Substitutions in a nanobody designed against an Aeromonas WYL domain-containing protein

The target was a WYL domain-containing protein from Aeromonas.

Target sequence: MVGVSEGRLQAYPLSHIALVELSQQTFTRDALIQRQIDTDPTLWRSGMIEVLLKASAAIAINFQHRPLLPEQEIVKTLDDGSLLLSSRVLDANQILPVIKSWMPGLTVISPGFIHEQIVRDLRHLLTLMSQAPP

Starting nanobody, numbered sequentially along its chain: QVQLVESGGGLVQAGGSLRLSCAASGSISGDSTRGWYRQAPGKQRELVATITDEGLINYADSVKGRFTISRDNAKNTVYLQMNSLKPEDTAVYYCRHKLVRYGILNSYWGQGTQVTVSS

Predicted starting complex, target first:
């Protein structure tokens, strides 16, 4: 009956229009009930993105002690001691400082466009660091 | 697709107790975390408690020692035992089920159940 899936497609900027079209495509007669099950449509329309991250086993305890990411939640403890984490953010810039602080143990898994933004920013940093030899 | 149905809300006097239940149906395979969130009028939704498949439990500071999250995997049900209720606990309580499959995070929400704590 009732559930709303947050996939990576719903978090993209183009997805405002695509979300409206997807809502219309999924809004058959039963889909009107599904629309009501989005118990916080303002969260869906706030532009917030839920990001999946992995923290390596070496740093996992630090994320268990206290939240280090915006709206951090622990999703799963993996068999090797690493963690899957979620964080709710407006954009990748809210996550990047934490990635830098815990490098190389903290990575973004999804959504893809956030992952790509993080990689792009880190690659840019690497390029700048390589251009200025002492 | 996961469907979540909450029950157990209602009106209770301060100091009283309620037990919320959230039954899940549909495809629930994969790595998951279940939890309770609440939203009071005019406020943002906030985390109350979560439990992972591995049994790791987290509580919001405001409910520690008063609320207990638990689950019954055979019934695909998660519970929130709320003791020593205060008027500030008045909110709509939502069950949430996070599922990770193939690197994709999916989140499912219940319709919510009203909890009202009178002074």
């Amino acid at each position: 009956m009732v559930g709303v899936s947050e996939g990576r497609l719903q978090a993209y900027p183009l997805s405002h229009i695509a979300l409206v079209e997807l809502s219309q495509q999924t809004f058959t007669r039963d889909a009107l009930i599904q629309r009501q099950i989005d118990t916080d449509p303002t969260l869906w329309r706030s532009g917030m993105i839920e990001v999946l991250l992995k923290a390596s086993a070496a740093i996992a305890i630090n994320f268990q002690h206290r939240p280090l990411l915006p709206e951090q939640e622990i999703v799963k403890t993996l068999d090797d001691g690493s963690l899957l984490l979620s964080s709710r953010v407006l954009d990748a810039n809210q996550i990047l400082p934490v990635i830098k602080s815990w490098m190389p143990g903290l990575t973004v898994i999804s959504p893809g466009f956030i992952h790509e933004q993080i990689v792009r920013d880190l690659r840019h940093l690497l390029t700048l660091m390589s251009q200025a030899p002492p | 697709q996961v469907q979540l149905v909450e029950s157990g809300g209602g009106l209770v006097q301060a100091g009283g107790s309620l037990r919320l239940s959230c039954a899940a149906s549909g495809s629930i395979s994969g790595d998951s975390t279940r939890g309770w969130y609440r939203q009071a009028p005019g406020k943002q939704r906030e985390l109350v408690a979560t439990i992972t498949d591995e049994g790791l439990i987290n509580y919001a500071d405001s409910v520690k020692g008063r609320f207990t999250i638990s689950r019954d995997n055979a019934k695909n049900t998660v519970y929130l035992q709320m003791n020593s209720l205060k008027p500030e606990d008045t909110a709509v309580y939502y069950c949430r089920h996070k599922l990770v499959r193939y690197g994709i995070l999916n989140s499912y929400w219940g319709q919510g159940t009203q909890v009202t704590v009178s002074s």

All structures and binding outcomes were computational estimates, and none was measured.

The first candidate changed nanobody leucine 105 to proline and was predicted to bind much more weakly than the starting design, the initial baseline. Leu105, in CDR3, had rested against target Glu50. Proline may have distorted the loop backbone, although no reliable complex emerged to show this.

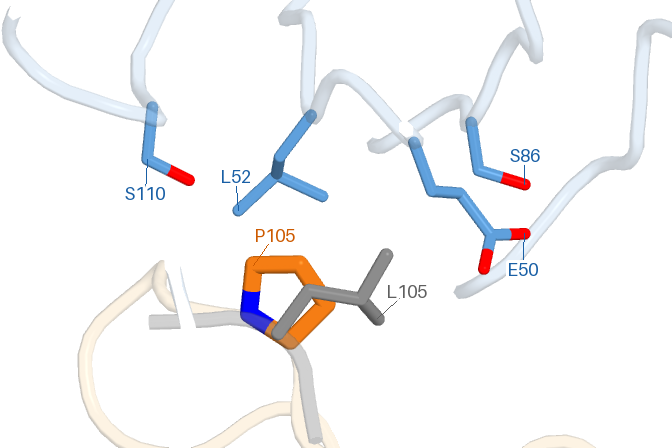
Leucine 105 (gray) to proline (orange), overlaid on the earlier pose, with target Glu50 and Leu52 (blue). These views use one predicted model apiece and draw its polar contacts as dashes; the text goes by what most predictions agree on, which may be fewer bonds.

Changing threonine 33 to methionine and leucine 105 to arginine weakened predicted binding. In a different pose, Met33 of CDR1 touched target Glu73 and Val75 but lacked threonine's hydrogen bond to the Val75 backbone. Arg105 stayed against target Glu50 and hydrogen-bonded to Ser110. Neither substitution could be blamed alone.

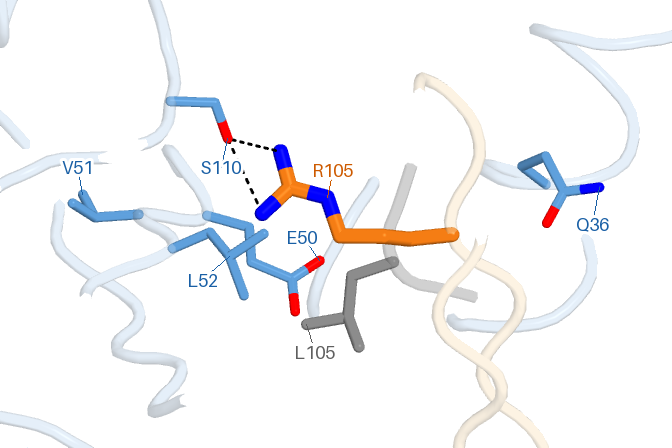
Leucine 105 to arginine, overlaid in the new pose, with target Glu50 and Ser110.

With glutamate 54 changed to serine and asparagine 106 to tyrosine, predicted binding was about the same. Glu54, in CDR2, had formed a salt bridge with target Lys76 and a hydrogen bond to the Thr77 backbone, whereas serine only grazed Thr77. Binder position 106 made no consistent contact in either form. The baseline was retained.

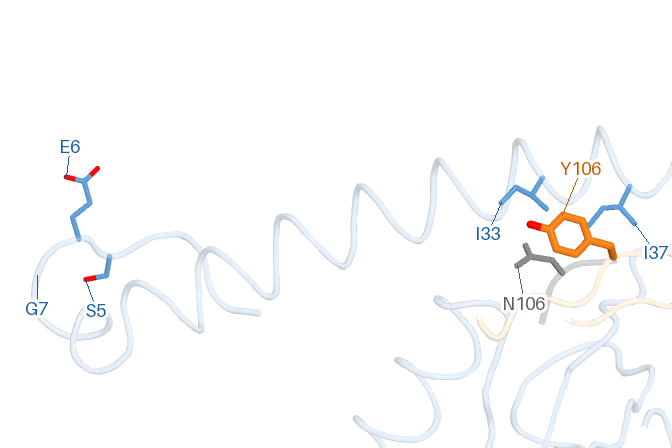
Asparagine 106 to tyrosine, with target Glu6, Ile33 and Ile37.

Glutamate 54 to aspartate alone gave a candidate predicted to bind more weakly. The shorter acid apparently could not reach its target partners, losing Lys76 and scarcely meeting Thr77. The pose shifted, bringing binder Tyr94 against target Pro41.

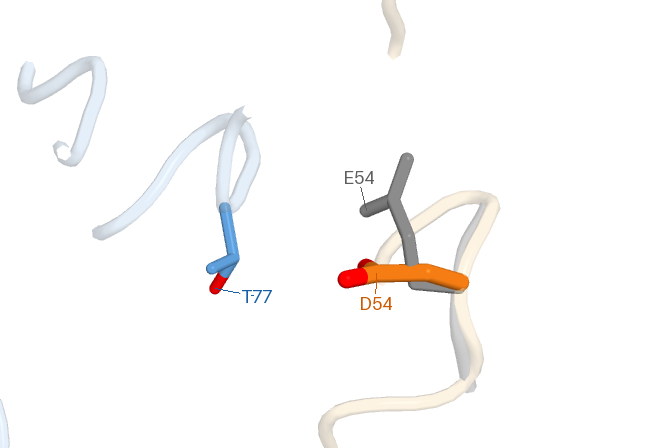
Glutamate 54 to aspartate, overlaid in the new pose, with target Thr77.

Lysine 98 to arginine, paired with leucine 105 to histidine, greatly weakened predicted binding. Binder Lys98 had formed salt bridges with target Glu50 and Glu73 and a hydrogen bond with Ser86. Arginine's broader tip may have fitted poorly, but the complex was uncertain and histidine could equally have been responsible.

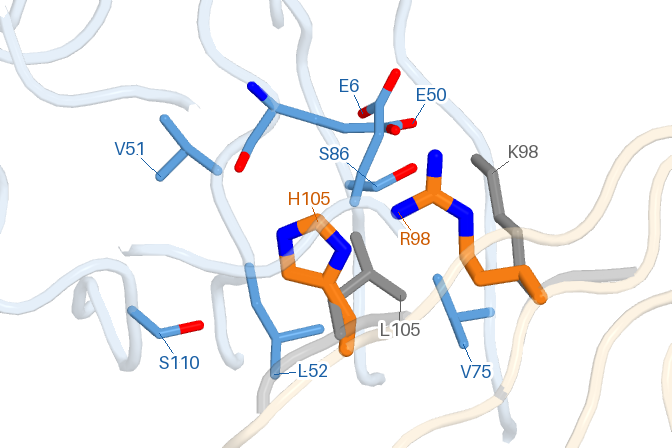
Lysine 98 to arginine and leucine 105 to histidine, overlaid on the earlier pose, with target Glu50 and Ser86.

A candidate changing glutamate 54 to arginine and leucine 105 to glutamate was predicted to bind far more weakly. It could not be placed reliably. Repulsion was a plausible cause, since the old pose would have put arginine near target Lys76 and glutamate near target Glu50.

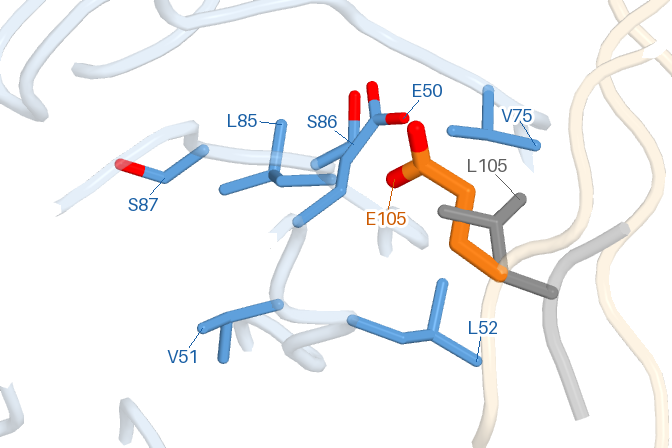
Leucine 105 to glutamate, overlaid on the earlier pose, with target Glu50 and Leu52.

Threonine 50 to histidine, glutamate 54 to histidine and isoleucine 104 to tryptophan together made predicted binding much weaker. Binder Thr50 and Ile104 had only brushed target Glu73 and Ser110, respectively. Added bulk or the lost acid may have mattered, but there was no dependable structure to consult.

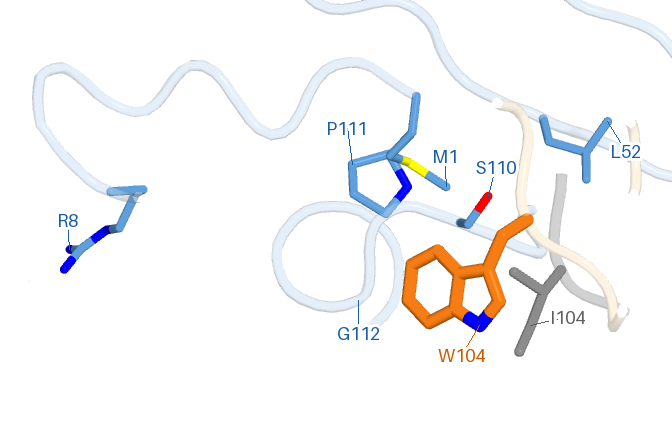
Isoleucine 104 to tryptophan, with target Leu52, Ser110 and Pro111.

Combining aspartate 31 to tyrosine with glutamate 54 to aspartate left predicted binding essentially unchanged, and the baseline stood. Both salt bridges to target Lys76 disappeared, but Tyr31 lay against it and hydrogen-bonded to the target's Val75 backbone, while binder Gln39 and Arg45 reached target Trp44. Since Asp54 alone had been unfavorable, tyrosine appeared to compensate.

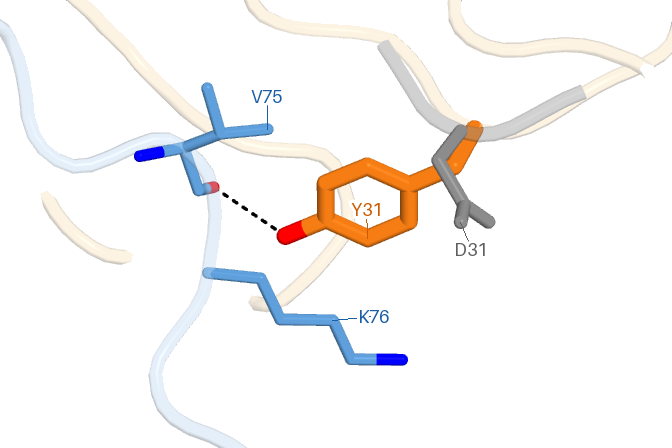
Aspartate 31 to tyrosine, overlaid in the new pose, with target Val75 and Lys76.

When glutamate 54 was changed to tyrosine, the nanobody was predicted to bind more weakly, and its placement was uncertain. Losing the charge that paired with target Lys76 seemed an incomplete explanation, because the serine-containing candidate had tolerated that loss.

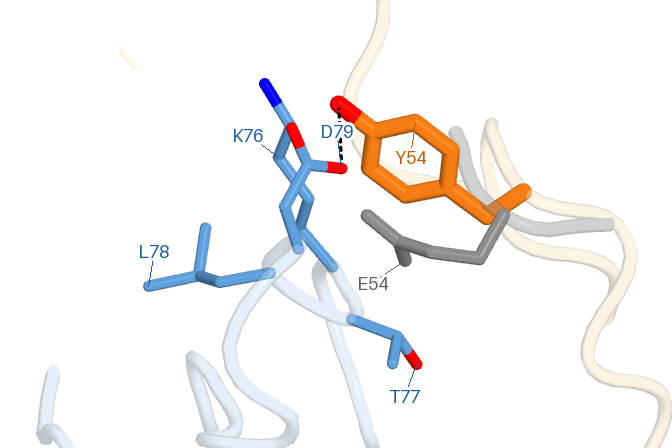
Glutamate 54 to tyrosine, with target Lys76 and Thr77.

Threonine 33 to valine produced a candidate predicted to bind more tightly, which became the baseline. Valine, similar in shape but without the hydroxyl, kept contact with target Val75 and gave up the hydrogen bond. The gain may have come from a shift that brought framework Gln39 to target Thr39, Pro41 and Trp44, despite lost salt bridges from binder Glu54 and Lys98 to target Lys76 and Glu50, respectively.

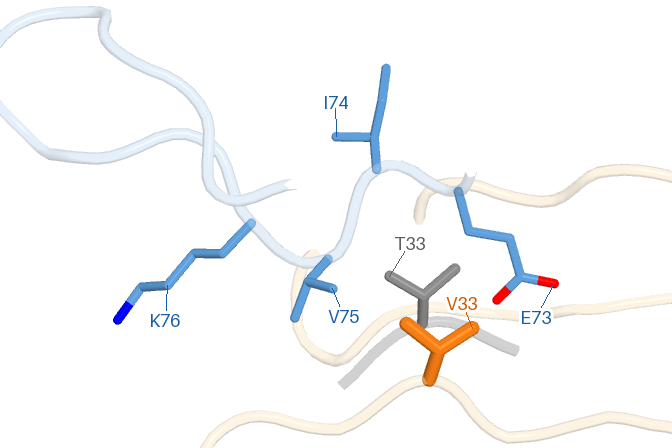
Threonine 33 to valine, with target Glu73, Ile74 and Val75.

Arginine 96 to glycine made no appreciable difference to predicted binding and was not carried forward. Binder Arg96 had paired with target Glu50 and Glu73 but also sat near the target's positive Arg88. Relief of that repulsion, with new packing against target Glu73 and Ile74, may have offset the missing salt bridges.

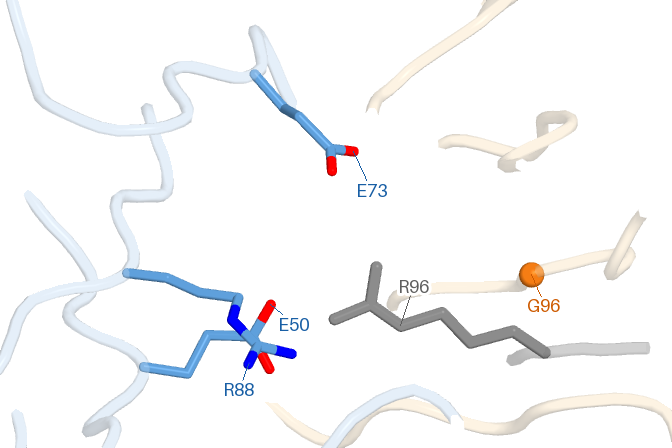
Arginine 96 to glycine, with target Glu50, Glu73 and Arg88.

The next candidate changed valine 33 to glutamine and asparagine 58 to arginine, and was predicted to bind more tightly. Glutamine's longer, neutral side chain hydrogen-bonded to target Glu73 and the Ile74 backbone while still touching Val75. Arg58 reached the backbone of target Gln64, where asparagine had found no lasting partner. Binder Lys98 also regained target Glu50. Both substitutions entered the baseline, their separate contributions unresolved.

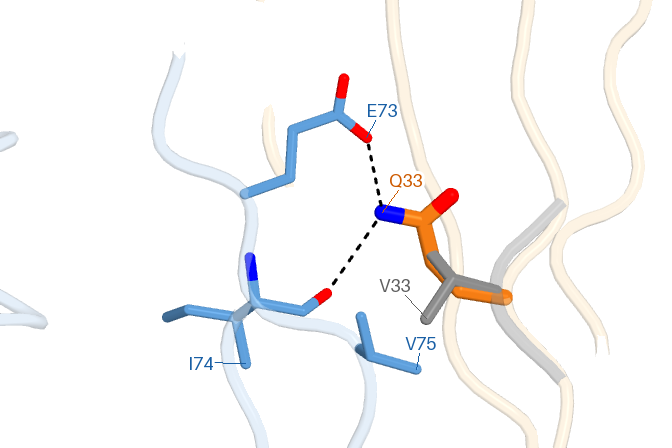
Valine 33 to glutamine, overlaid in the new pose, with target Glu73, Ile74 and Val75.

Aspartate 31 to glutamine with glycine 103 to isoleucine weakened predicted binding. Gln31 lost the salt bridge to target Lys76, and Ile103 exchanged glycine's backbone hydrogen bond to target Ser110 for contact with Ile109. The added nonpolar contact apparently did not repay the polar losses.

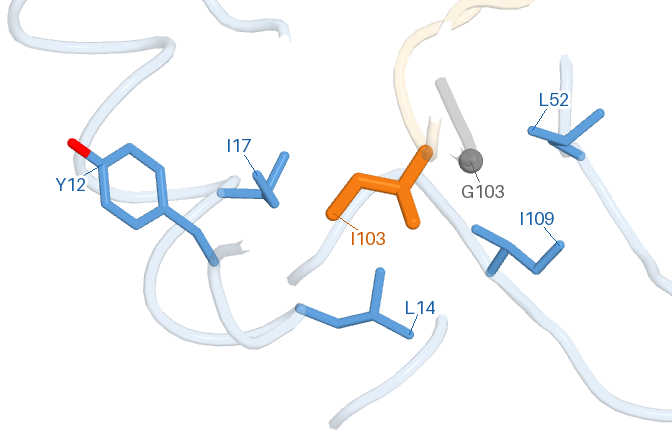
Glycine 103 to isoleucine, with target Leu52 and Ile109.

After the single substitution of glutamine 33 to aspartate, the nanobody was predicted to bind much more weakly. Contact with target Val75 survived, but glutamine's hydrogen bonds gave way to a negative charge beside target Glu73, which probably repelled it.

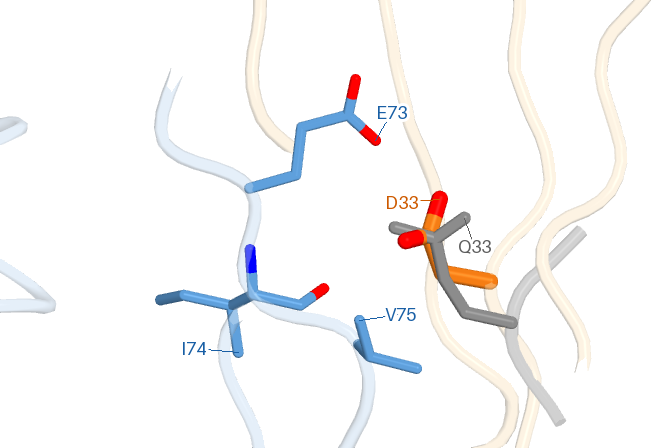
Glutamine 33 to aspartate, with target Glu73, Ile74 and Val75.

Glutamine 33 to lysine, arginine 58 to asparagine and glycine 103 to aspartate jointly led to far weaker predicted binding. Each replaced residue had hydrogen-bonded to the target. Lysine might have complemented target Glu73, but the accompanying changes and the lack of a credible pose obscured its effect.

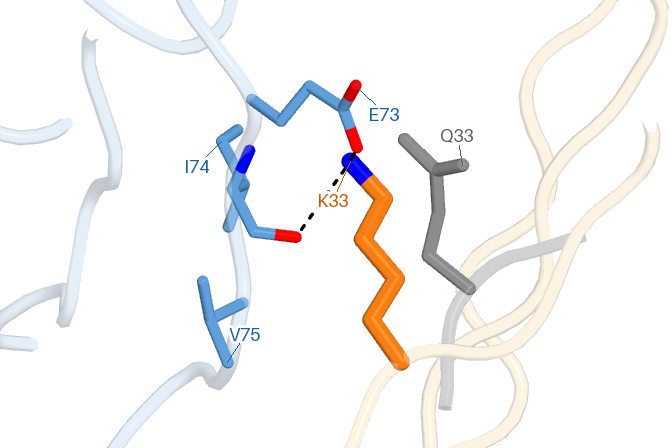
Glutamine 33 to lysine, with target Glu73, Ile74 and Val75.

A candidate combining glutamate 54 to aspartate with arginine 58 to glycine was predicted to bind more weakly. Asp54 held the backbone of target Thr77 but lacked the Lys76 salt bridge, which Glu54 had recovered in this baseline. Glycine had no side chain to reach target Gln64, and binder Arg96 parted from target Glu50.

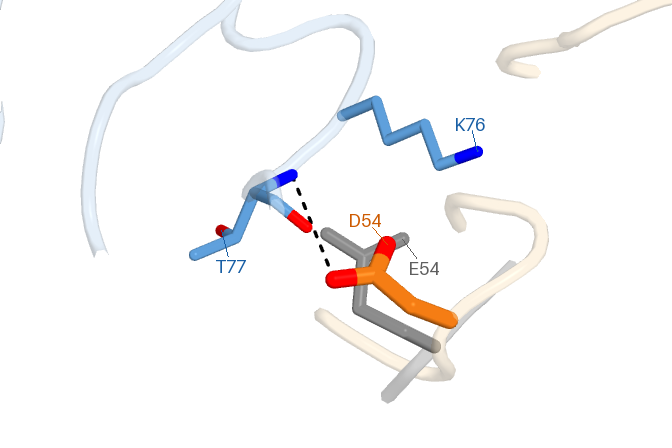
Glutamate 54 to aspartate, with target Lys76 and Thr77.

Aspartate 31 to glutamate, glutamate 54 to aspartate and arginine 58 to lysine together weakened predicted binding. Glu31 kept its salt bridge to target Lys76, but Asp54 did not, and Lys58 merely skimmed target Gln64 and Ile74. With every charge conserved, side-chain length and shape were the likelier causes.

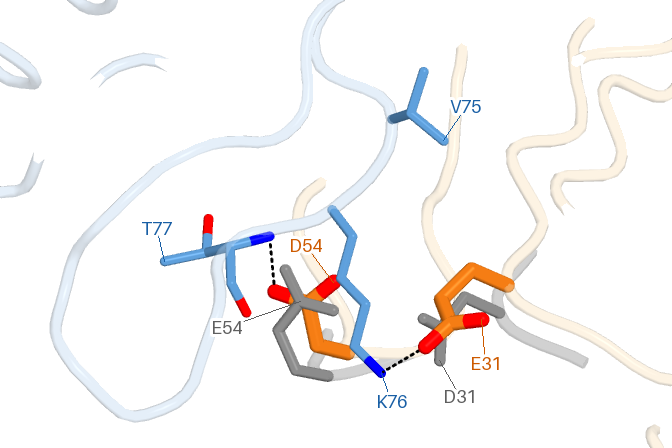
Glutamate 54 to aspartate and aspartate 31 to glutamate, with target Lys76 and Thr77.

With serine 32 changed to aspartate, leucine 56 to isoleucine and tyrosine 108 to lysine, the nanobody was predicted to bind more tightly, and all three were kept. Ser32 had hardly touched target Val75, whereas Asp32 took over the salt bridge to target Lys76 from binder Asp31. Ile56 loosened leucine's contact with target Ile74, which binder Arg58 now reached, and position 108 still had no regular partner. In the shifted pose, binder Leu47 and Lys98 also met target Glu73 and Val75, respectively. No single substitution could be credited.

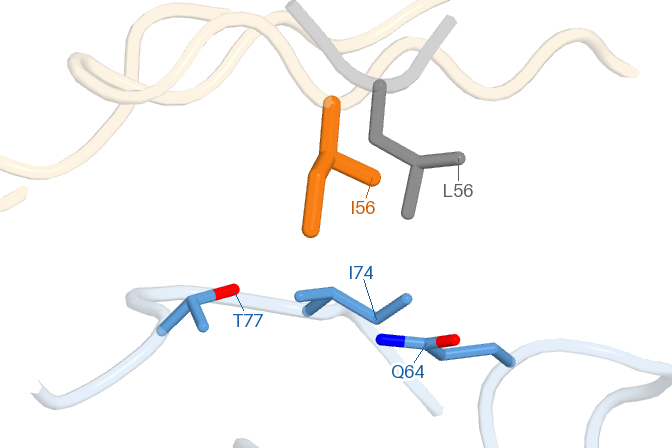
Leucine 56 to isoleucine, with target Gln64, Ile74 and Thr77.

This candidate was the best overall. Carrying Asp32, Gln33, Ile56, Arg58 and Lys108, it had a confidently modelled interface and was predicted to bind much more tightly than the starting design.

Final sequence: QVQLVESGGGLVQAGGSLRLSCAASGSISGDDQRGWYRQAPGKQRELVATITDEGIIRYADSVKGRFTISRDNAKNTVYLQMNSLKPEDTAVYYCRHKLVRYGILNSKWGQGTQVTVSS

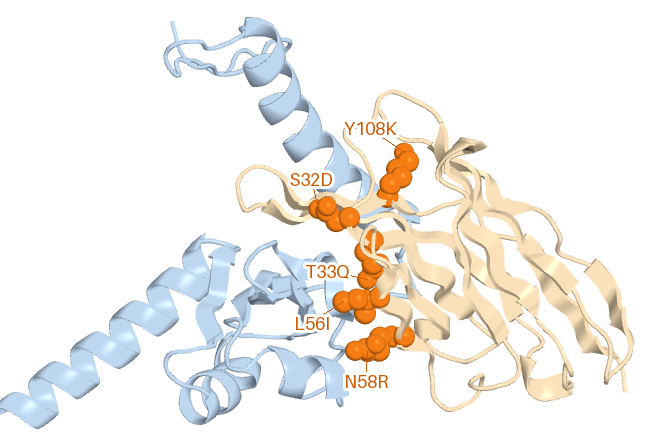
The final complex, with the target pale blue, the nanobody pale orange and side chains differing from the start as orange spheres.

Overall, the predictions favored a binder that complemented the target strand from Glu73 to Thr77 and the nearby Glu50. On the binder, this meant an acid in CDR1 for target Lys76, a neutral hydrogen-bonding glutamine at 33, glutamate's reach at 54 for target Thr77, and a long arginine at 58 for target Gln64. Binder Lys98 paired with target Glu50 and Glu73, whereas Arg96 appeared dispensable. Elsewhere in CDR3, nonpolar Val100 covered target Leu52 and Leu84, Gly103 offered its backbone to target Ser110, and Leu105 lay against target Glu50. Framework Tyr37, Arg45, Leu47 and Trp109 extended the interface.

The predictions most clearly disfavored an acid at binder position 33 and proline at 105. Aspartate or tyrosine alone at 54 cost less, and replacements at 98 or 103 were unfavorable but were only examined alongside other substitutions.